Side-chain changes in a minibinder against Protein LURP-one-related 8

The starting design is a 67-residue minibinder modelled against Protein LURP-one-related 8 from Pooideae, with two strands, their neighbouring loops and a helix facing the target. All structures and binding outcomes described here come from computation, and none has been measured.

Target sequence, possibly one domain of the protein: MVMAEPEETPRSQRPLAGGCAVAGDPSQPAAATPRRLTVWCKSLVFRGDGYTVFDDADGRMVFRVDNYGVGPGSMALMDHAGRVLLTVRRRQRKMLSLMPETWEVYNGDVDDDSNSNDGHGEPHLMMRATKDLGRSNCTASVHAVDEPQLYRLSWSRREEFSRIYRHSSTGDETLIAEVRRKRGGPEKATLLGKDVLSLVVQPGMDLAITMAMLMISNSYR

Starting design: MSEKYIILPIEREDGSYFILIARVSDPNNFYPLRVPAEELEEKLDKMLEIAENSDLSPEEIIEEVEQ

In silico complex, binder last:
């Protein structure tokens, strides 16, 4: 009898609302004011790139992001306790393809080369994004109850921003999130806060999905 | 920063700050110290000095800085 005998049956799906208890919990009321977060572009894990995200209101960690244990071009977005909320994967064809890069965002930990040979309960795809050729944009489609919700991720290296716009059915776009590098403040705070971004998210947006969009756009900057 | 601690200031919307501190060995546990903007440099200097010269917990360092 081997220690691996207790099989983790992959039948249970992670809850769609399994985010940080404060953010992403569908039982909580929608935020009434924009959320302001500080994104430190540093992983807490010894290996790999990543982010650590704090809520400006109370200083608490909201998210951790790293790529430890996942393949190249993939990252795990986790809550403060290290539970995986979303898995962000970059997909592109092999070197002979001229197709633009695509990104897939899955609910929970999609661990995998084990690939659930069962075919049972594929990982739940929450968002797909495609890099627009020749532009600093991605177009993203997020699954929703009735029809997918469309977003445009836009960034400028020169102007040092990333923005996320939501498309309406009428063709209008609404700015729902903006990221900028933090500047200013006391000299010592600036030295300690190198590679720190400000993320402002409008009310009603899921913070985990918004952070996944930032991770995608930030990969091109 | 110091080899024992991670110290990260965060500006709040109202212009005040949190100074967040964690041990490098326990980086999932940040503890906040809220300070007015005009006290940030003084409190940050004090925190850095204590961090250099002791092995106190982040909570104990915050208590020392607040004194």
């Amino acid at each position: 009898m081997v220690m691996a005998e207790p099989e983790e049956t992959p039948r249970s799906q992670r809850p769609l609302a399994g985010g940080c208890a404060v953010a992403g919990d569908p039982s909580q009321p929608a935020a009434a004011t924009p959320r302001r977060l500080t994104v430190w572009c540093k992983s807490l894990v010894f290996r790999g790139d990543g982010y650590t995200v704090f809520d400006d209101a109370d200083g608490r960690m909201v998210f951790r992001v790293d790529n430890y244990g996942v393949g190249p071009g993939s990252m795990a977005l986790m809550d403060h306790a290290g539970r995986v909320l979303l898995t962000v994967r970059r997909r592109q064809r092999k070197m002979l393809s001229l197709m633009p890069e695509t990104w897939e965002v899955y609910n929970g930990d999609v661990d995998d080369d084990s690939n659930s040979n069962d075919g049972h309960g594929e990982p739940h795809l929450m968002m797909r994004a495609t890099k627009d050729l020749g532009r600093s944009n991605c177009t993203a489609s997020v699954h929703a109850v009735d029809e997918p919700q469309l977003y445009r991720l836009s960034w400028s290296r020169r102007e040092e921003f990333s923005r996320i716009y939501r498309h309406s059915s009428t063709g209008d776009e609404t700015l729902i999130a903006e990221v900028r590098r933090k500047r200013g403040g006391p000299e010592k705070a600036t030295l300690l806060g190198k590679d720190v971004l400000s993320l402002v998210v409008q009310p009603g947006m899921d913070l985990a999905i918004t952070m996944a969009m930032l991770m995608i756009s930030n990969s091109y900057r | 920063m110091s080899e024992k601690y991670i110290i990260l200031p965060i500006e709040r919307e109202d212009g005040s700050y949190f100074i967040l501190i964690a041990r490098v060995s326990d980086p999932n546990n940040f503890y906040p110290l809220r300070v007015p903007a005009e006290e940030l440099e003084e409190k940050l200097d004090k925190m850095l000095e204590i961090a250099e010269n002791s092995d106190l917990s982040p909570e104990e360092i915050i208590e020392e800085v607040e004194q």

Binder Ile6, Leu8, Ile10, Leu20 and Phe30 cover a largely nonpolar patch formed by target Thr38, Trp40, Phe54 and Met61. Binder Arg12 and Phe18 meet the target loop from Asp56 to Gly59, while the binder's first helix lies against target Pro186 and Lys188. Each design below makes one change to the running best, initially this starting binder.

F18N scores far below the starting design. Phe18, on the binder's second strand, rests against target Ala57, Asp58 and Gly59, whereas the asparagine variant cannot be placed reliably on the target. A small polar amide may be a poor substitute for nonpolar bulk here.

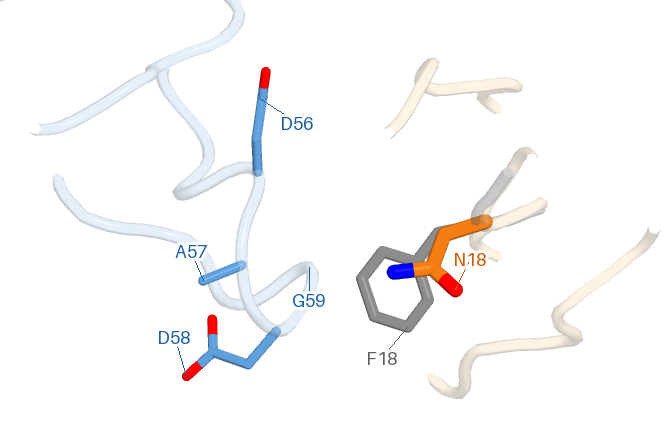
F18N beside target Asp56 to Gly59, with the old side chain in gray, the new one in orange and target residues in blue. The close-ups each come from a single predicted structure, whose polar contacts are dashed; some don't hold up in repeat predictions, and the text doesn't count them.

D45H gives a predicted loss. Asp45, in the binder's first helix, forms a salt bridge with target Lys188, while the mostly neutral histidine finds no lasting partner. The binder shifts and loses contacts with target Ala57, Pro186 and Ala189, suggesting that the charge pair helps position it.

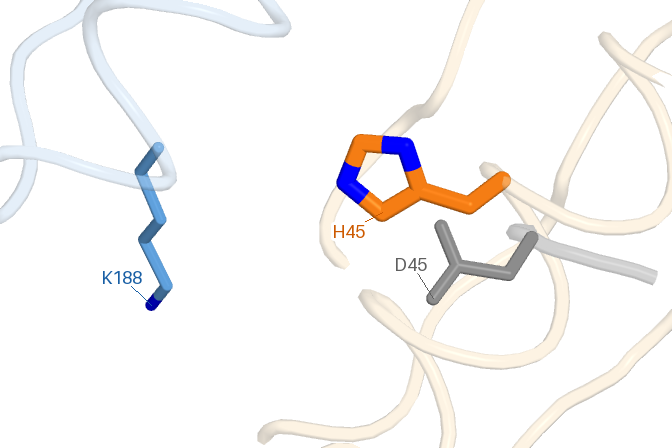
D45H with target Lys188.

M1W ranks lower than the starting design. The binder's terminal methionine lies against target Leu192, but tryptophan meets target Trp40 and Lys42 instead. The pose moves, separating binder Pro9 from target Ala189 and binder Phe18 from target Ala57, which may outweigh the new contacts.

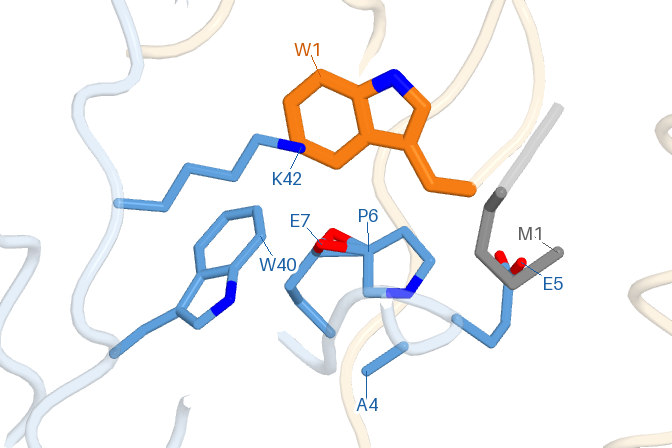
M1W near target Trp40 and Lys42, with the old binder overlaid on the new pose.

E41D is a better predicted binder and becomes the running best. Glu41 on the binder helix only grazes target Pro186, and aspartate grazes both that residue and target Lys188. The shorter side chain may hold its negative charge more favorably near the lysine, although such light contacts are thin evidence.

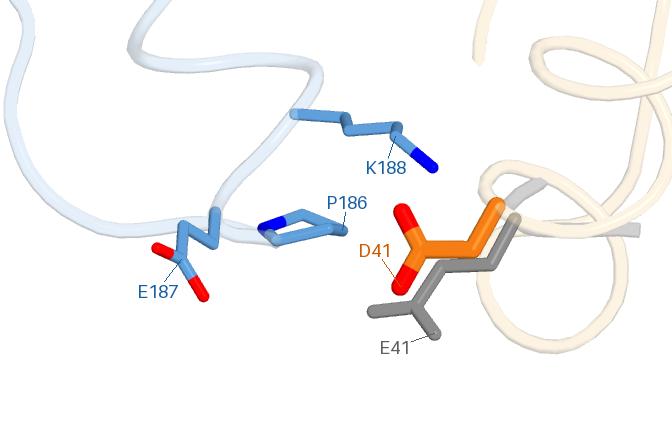
E41D beside target Pro186, Glu187 and Lys188.

L48V brings a large predicted loss. This helix position hardly reaches the target, brushing its Leu192 as leucine and its Lys188 as valine. However, binder Leu44 trades target Lys188 and Leu192 for Pro186, and binder Glu11 loses a backbone hydrogen bond to target Lys182. Valine, shorter and less suited to helices, may alter how this helix sits.

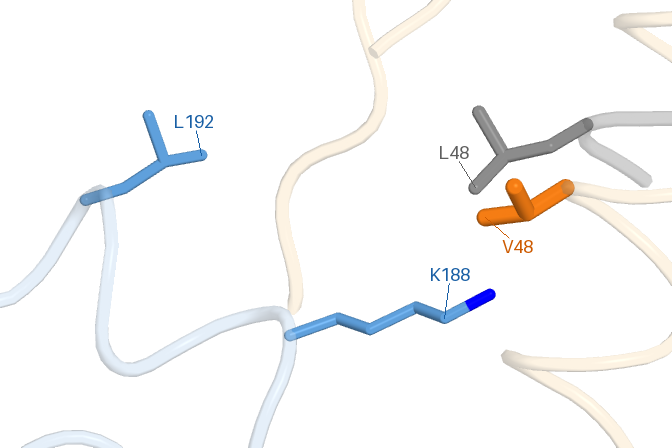
L48V with target Lys188 and Leu192.

L44E ranks far lower than the running best. Leu44 on the same helix touches target Lys188 and Leu192, and glutamate keeps only the lysine. The site appears to need a nonpolar side chain, even with a positive charge close by.

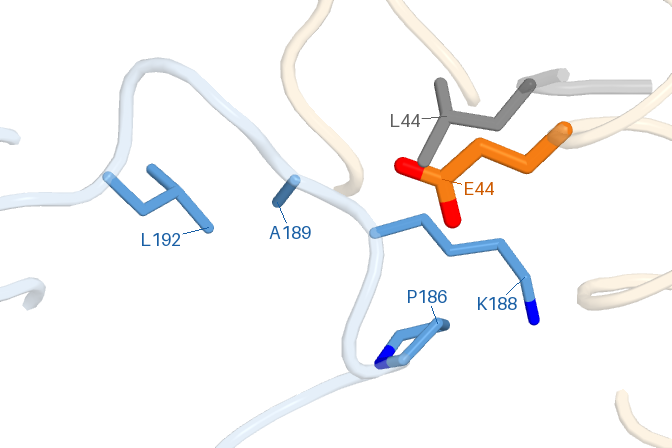
L44E among target Pro186, Lys188, Ala189 and Leu192.

E11D scores below the running best. On the binder's first strand, the backbone hydrogen bond from Glu11 to target Lys182 gives way to a salt bridge with that lysine. Binder Pro9 and Leu44 both lose target Leu192, so the new charge pair may come at the cost of nonpolar packing.

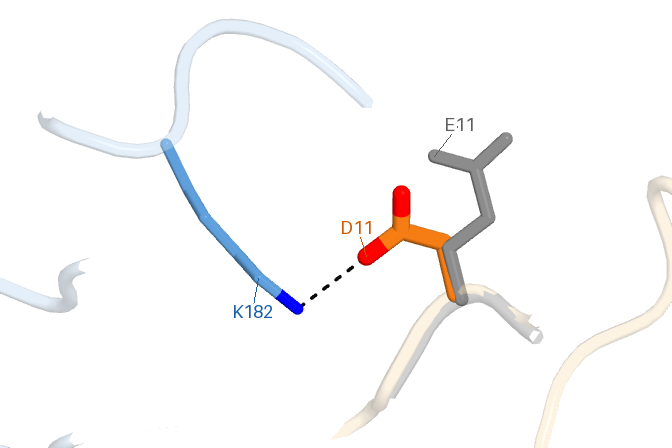
E11D with target Lys182, the old binder superposed on the new pose.

P27V makes a poorer predicted binder. Proline and valine in this binder loop both contact target Leu44, so the contacts leave the loss unexplained.

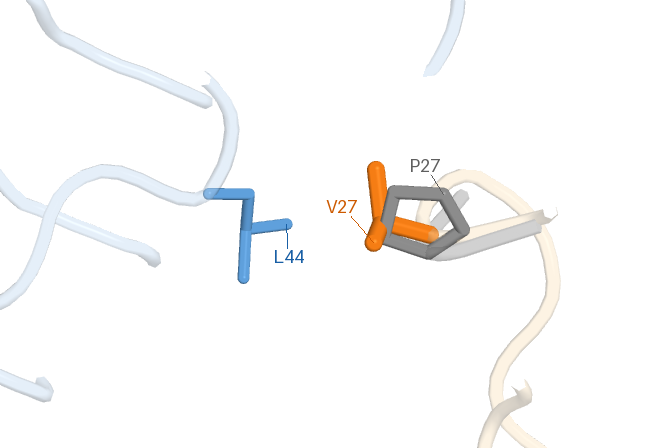
P27V next to target Leu44.

F18I yields a predicted gain and joins E41D in the running best. Where phenylalanine spans target Ala57 to Gly59, isoleucine touches only Asp58. Binder Ile10 gains target Asp56, while binder Glu11 loses its hydrogen bond to target Lys182. Unlike asparagine, isoleucine is nonpolar and favors strands, which may matter more than covering the whole loop.

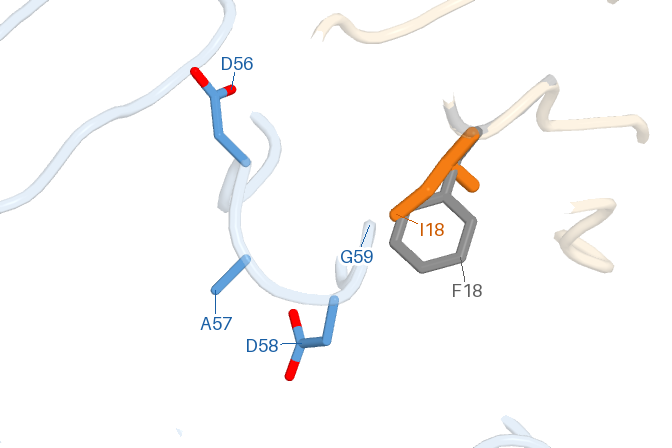
F18I beside target Asp56 to Gly59, with the old binder overlaid on the new pose.

L8F ranks lower than this new running best. Leu8, on the binder's first strand, fits against target Trp40, Phe54 and Leu192. Phenylalanine keeps both aromatic partners, but it and binder Pro9 lose target Leu192, perhaps because the rigid ring fits the space less well.

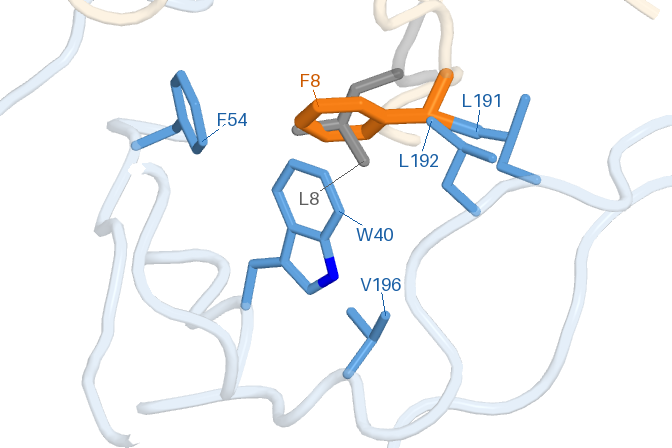
L8F among target Trp40, Phe54, Leu192 and Val196.

L8M results in a predicted loss. Methionine retains target Phe54 and reaches Val196, but gives up target Trp40 and Leu192. Since both replacements tried so far are nonpolar, leucine's branched shape seems to count as well.

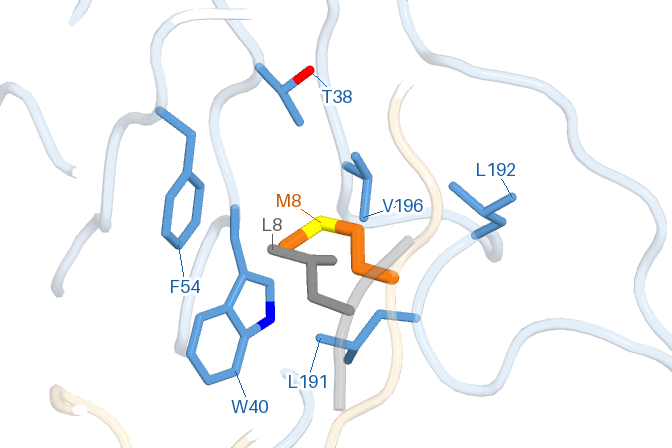
L8M among target Trp40, Phe54, Leu192 and Val196.

E11Q scores about level with the running best and is not kept. Both side chains only skim target Asp56 and Lys182, so the charge at this strand position appears dispensable. Binder Asp45 loses some packing against target Lys188 without evident cost.

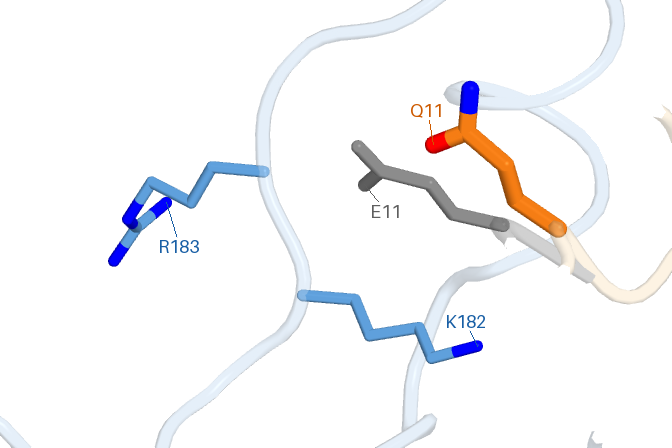
E11Q near target Lys182 and Arg183.

F30M is a much poorer predicted binder. From a binder loop, Phe30 bridges target Leu44, Phe54 and Met61, of which methionine reaches only Phe54. A broad aromatic ring probably covers this nonpolar surface in a way that a narrow, flexible chain cannot.

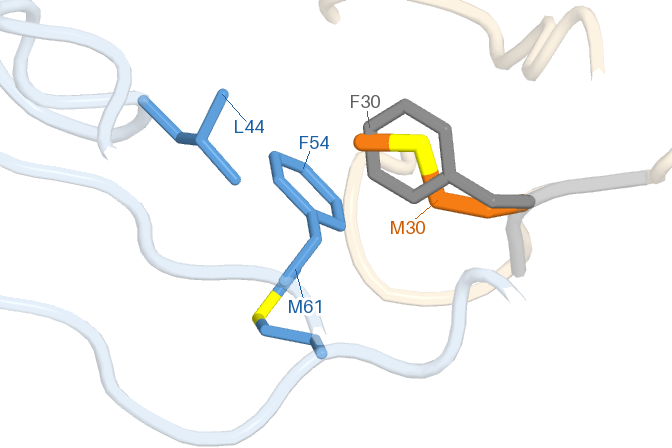
F30M with target Leu44, Phe54 and Met61.

D41L scores far below the running best. Aspartate's light contacts with target Pro186 and Lys188 disappear, and leucine makes no stable ones of its own. Together with E41D, this suggests that a short acidic side chain near the lysine contributes more than its packing implies.

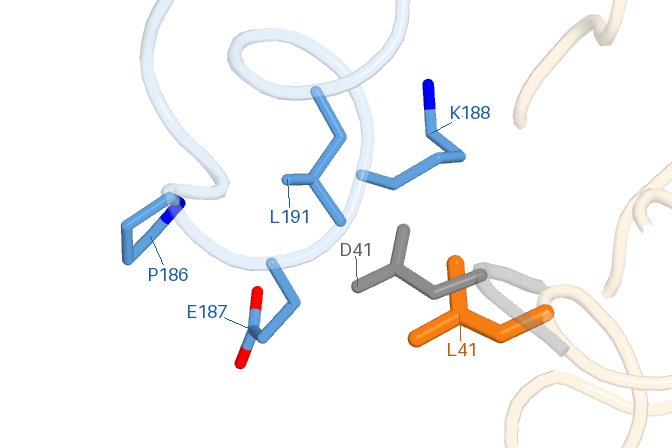
D41L near target Pro186, Glu187, Lys188 and Leu191.

V24K ranks higher and is carried forward with E41D and F18I. Neither valine nor lysine at this binder loop position touches the target consistently, so contacts do not explain the gain. Lysine might be better suited to solvent, or might temper the binder's net negative charge.

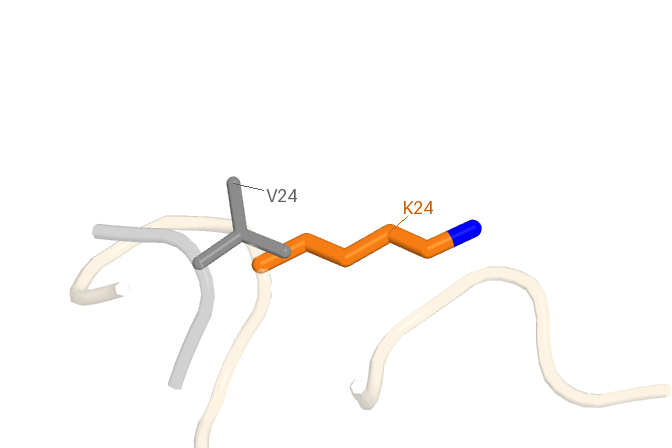
V24K, with no target residue close enough to be drawn.

P27T leaves the ranking essentially unchanged, and proline stays. In the running best, Pro27 is only marginally in contact with target Leu44 and Met61, while threonine meets target Trp40 in a shifted pose. Binder Asn28 and Phe30 gain packing against target Arg64 and Trp40, respectively, and binder Asp41 loses it against target Lys188. These effects may cancel.

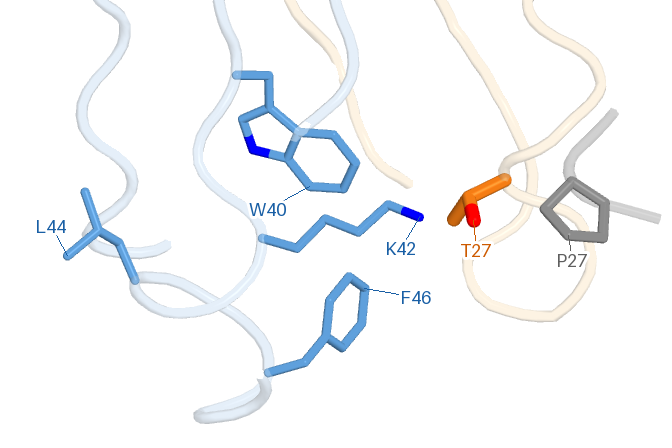
P27T near target Trp40, Lys42, Leu44 and Phe46.

I18F produces a large predicted loss. Restoring the original phenylalanine recovers target Ala57 and Gly59 alongside Asp58, isoleucine's only partner. The result agrees with the earlier F18I comparison and suggests that fit on the strand matters more than reach across the target loop.

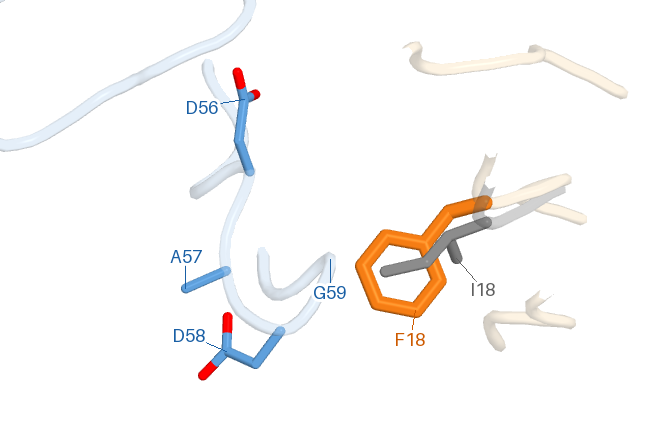
I18F beside target Asp56 to Gly59.

L8G ranks far lower than the running best. Leucine nestles against target Trp40 and Phe54, whereas glycine has only a faint contact with Trp40. The pose shifts, and although binder Phe30 gains contacts, binder Ile6, Pro9 and Tyr17 lose target Trp40, Leu192 and Pro186, respectively. Removing the side chain probably leaves a gap and loosens the strand.

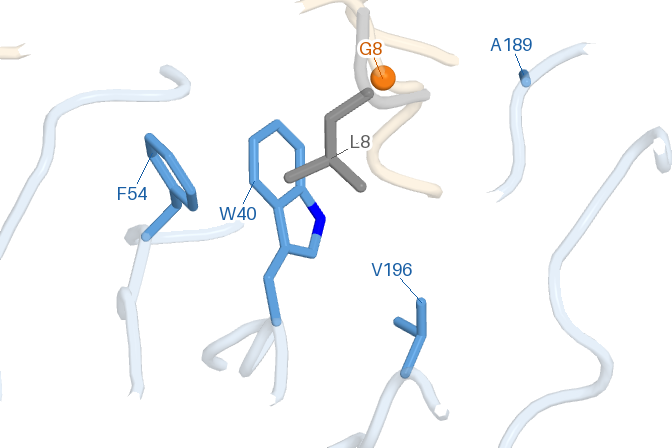
L8G among target Trp40, Phe54, Ala189 and Val196.

The best design overall is F18I+V24K+E41D. It scores far above the starting design, and its interface is predicted with confidence.

Final design: MSEKYIILPIEREDGSYIILIARKSDPNNFYPLRVPAEELDEKLDKMLEIAENSDLSPEEIIEEVEQ

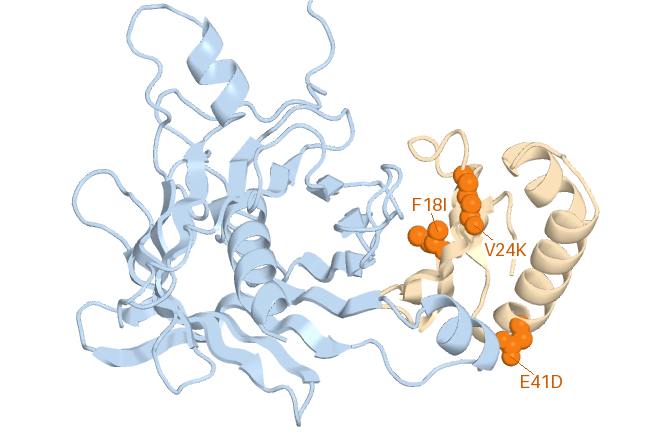
The whole final complex, with the target in pale blue, the binder in pale orange and the side chains from F18I+V24K+E41D as orange spheres.

The predictions favor a binder that covers target Trp40, Phe54 and Met61 with well-fitted nonpolar side chains. Binder position 8 prefers leucine to phenylalanine, methionine and especially glycine, and position 30 strongly prefers phenylalanine to methionine. Binder Ile6, Ile10 and Leu20 complete this surface, with hydrogen bonds from binder Arg12 to the backbone of target Ala57 and from binder Asn28 to target Arg64, though these positions remain untested. Beside target Asp58, position 18 does best with isoleucine among the residues tried.

Around target Lys188 and Leu192, the predictions favor a helix with leucines at 44 and 48 and aspartates at 41 and 45. Lysine is preferred to valine at binder position 24, away from the interface, while position 11 tolerates glutamine and position 27 threonine. Changes to avoid are removing the acidic groups near target Lys188, putting a negative charge at 44, shortening the leucine at 48, and placing tryptophan at 1, aspartate at 11, asparagine at 18 or valine at 27.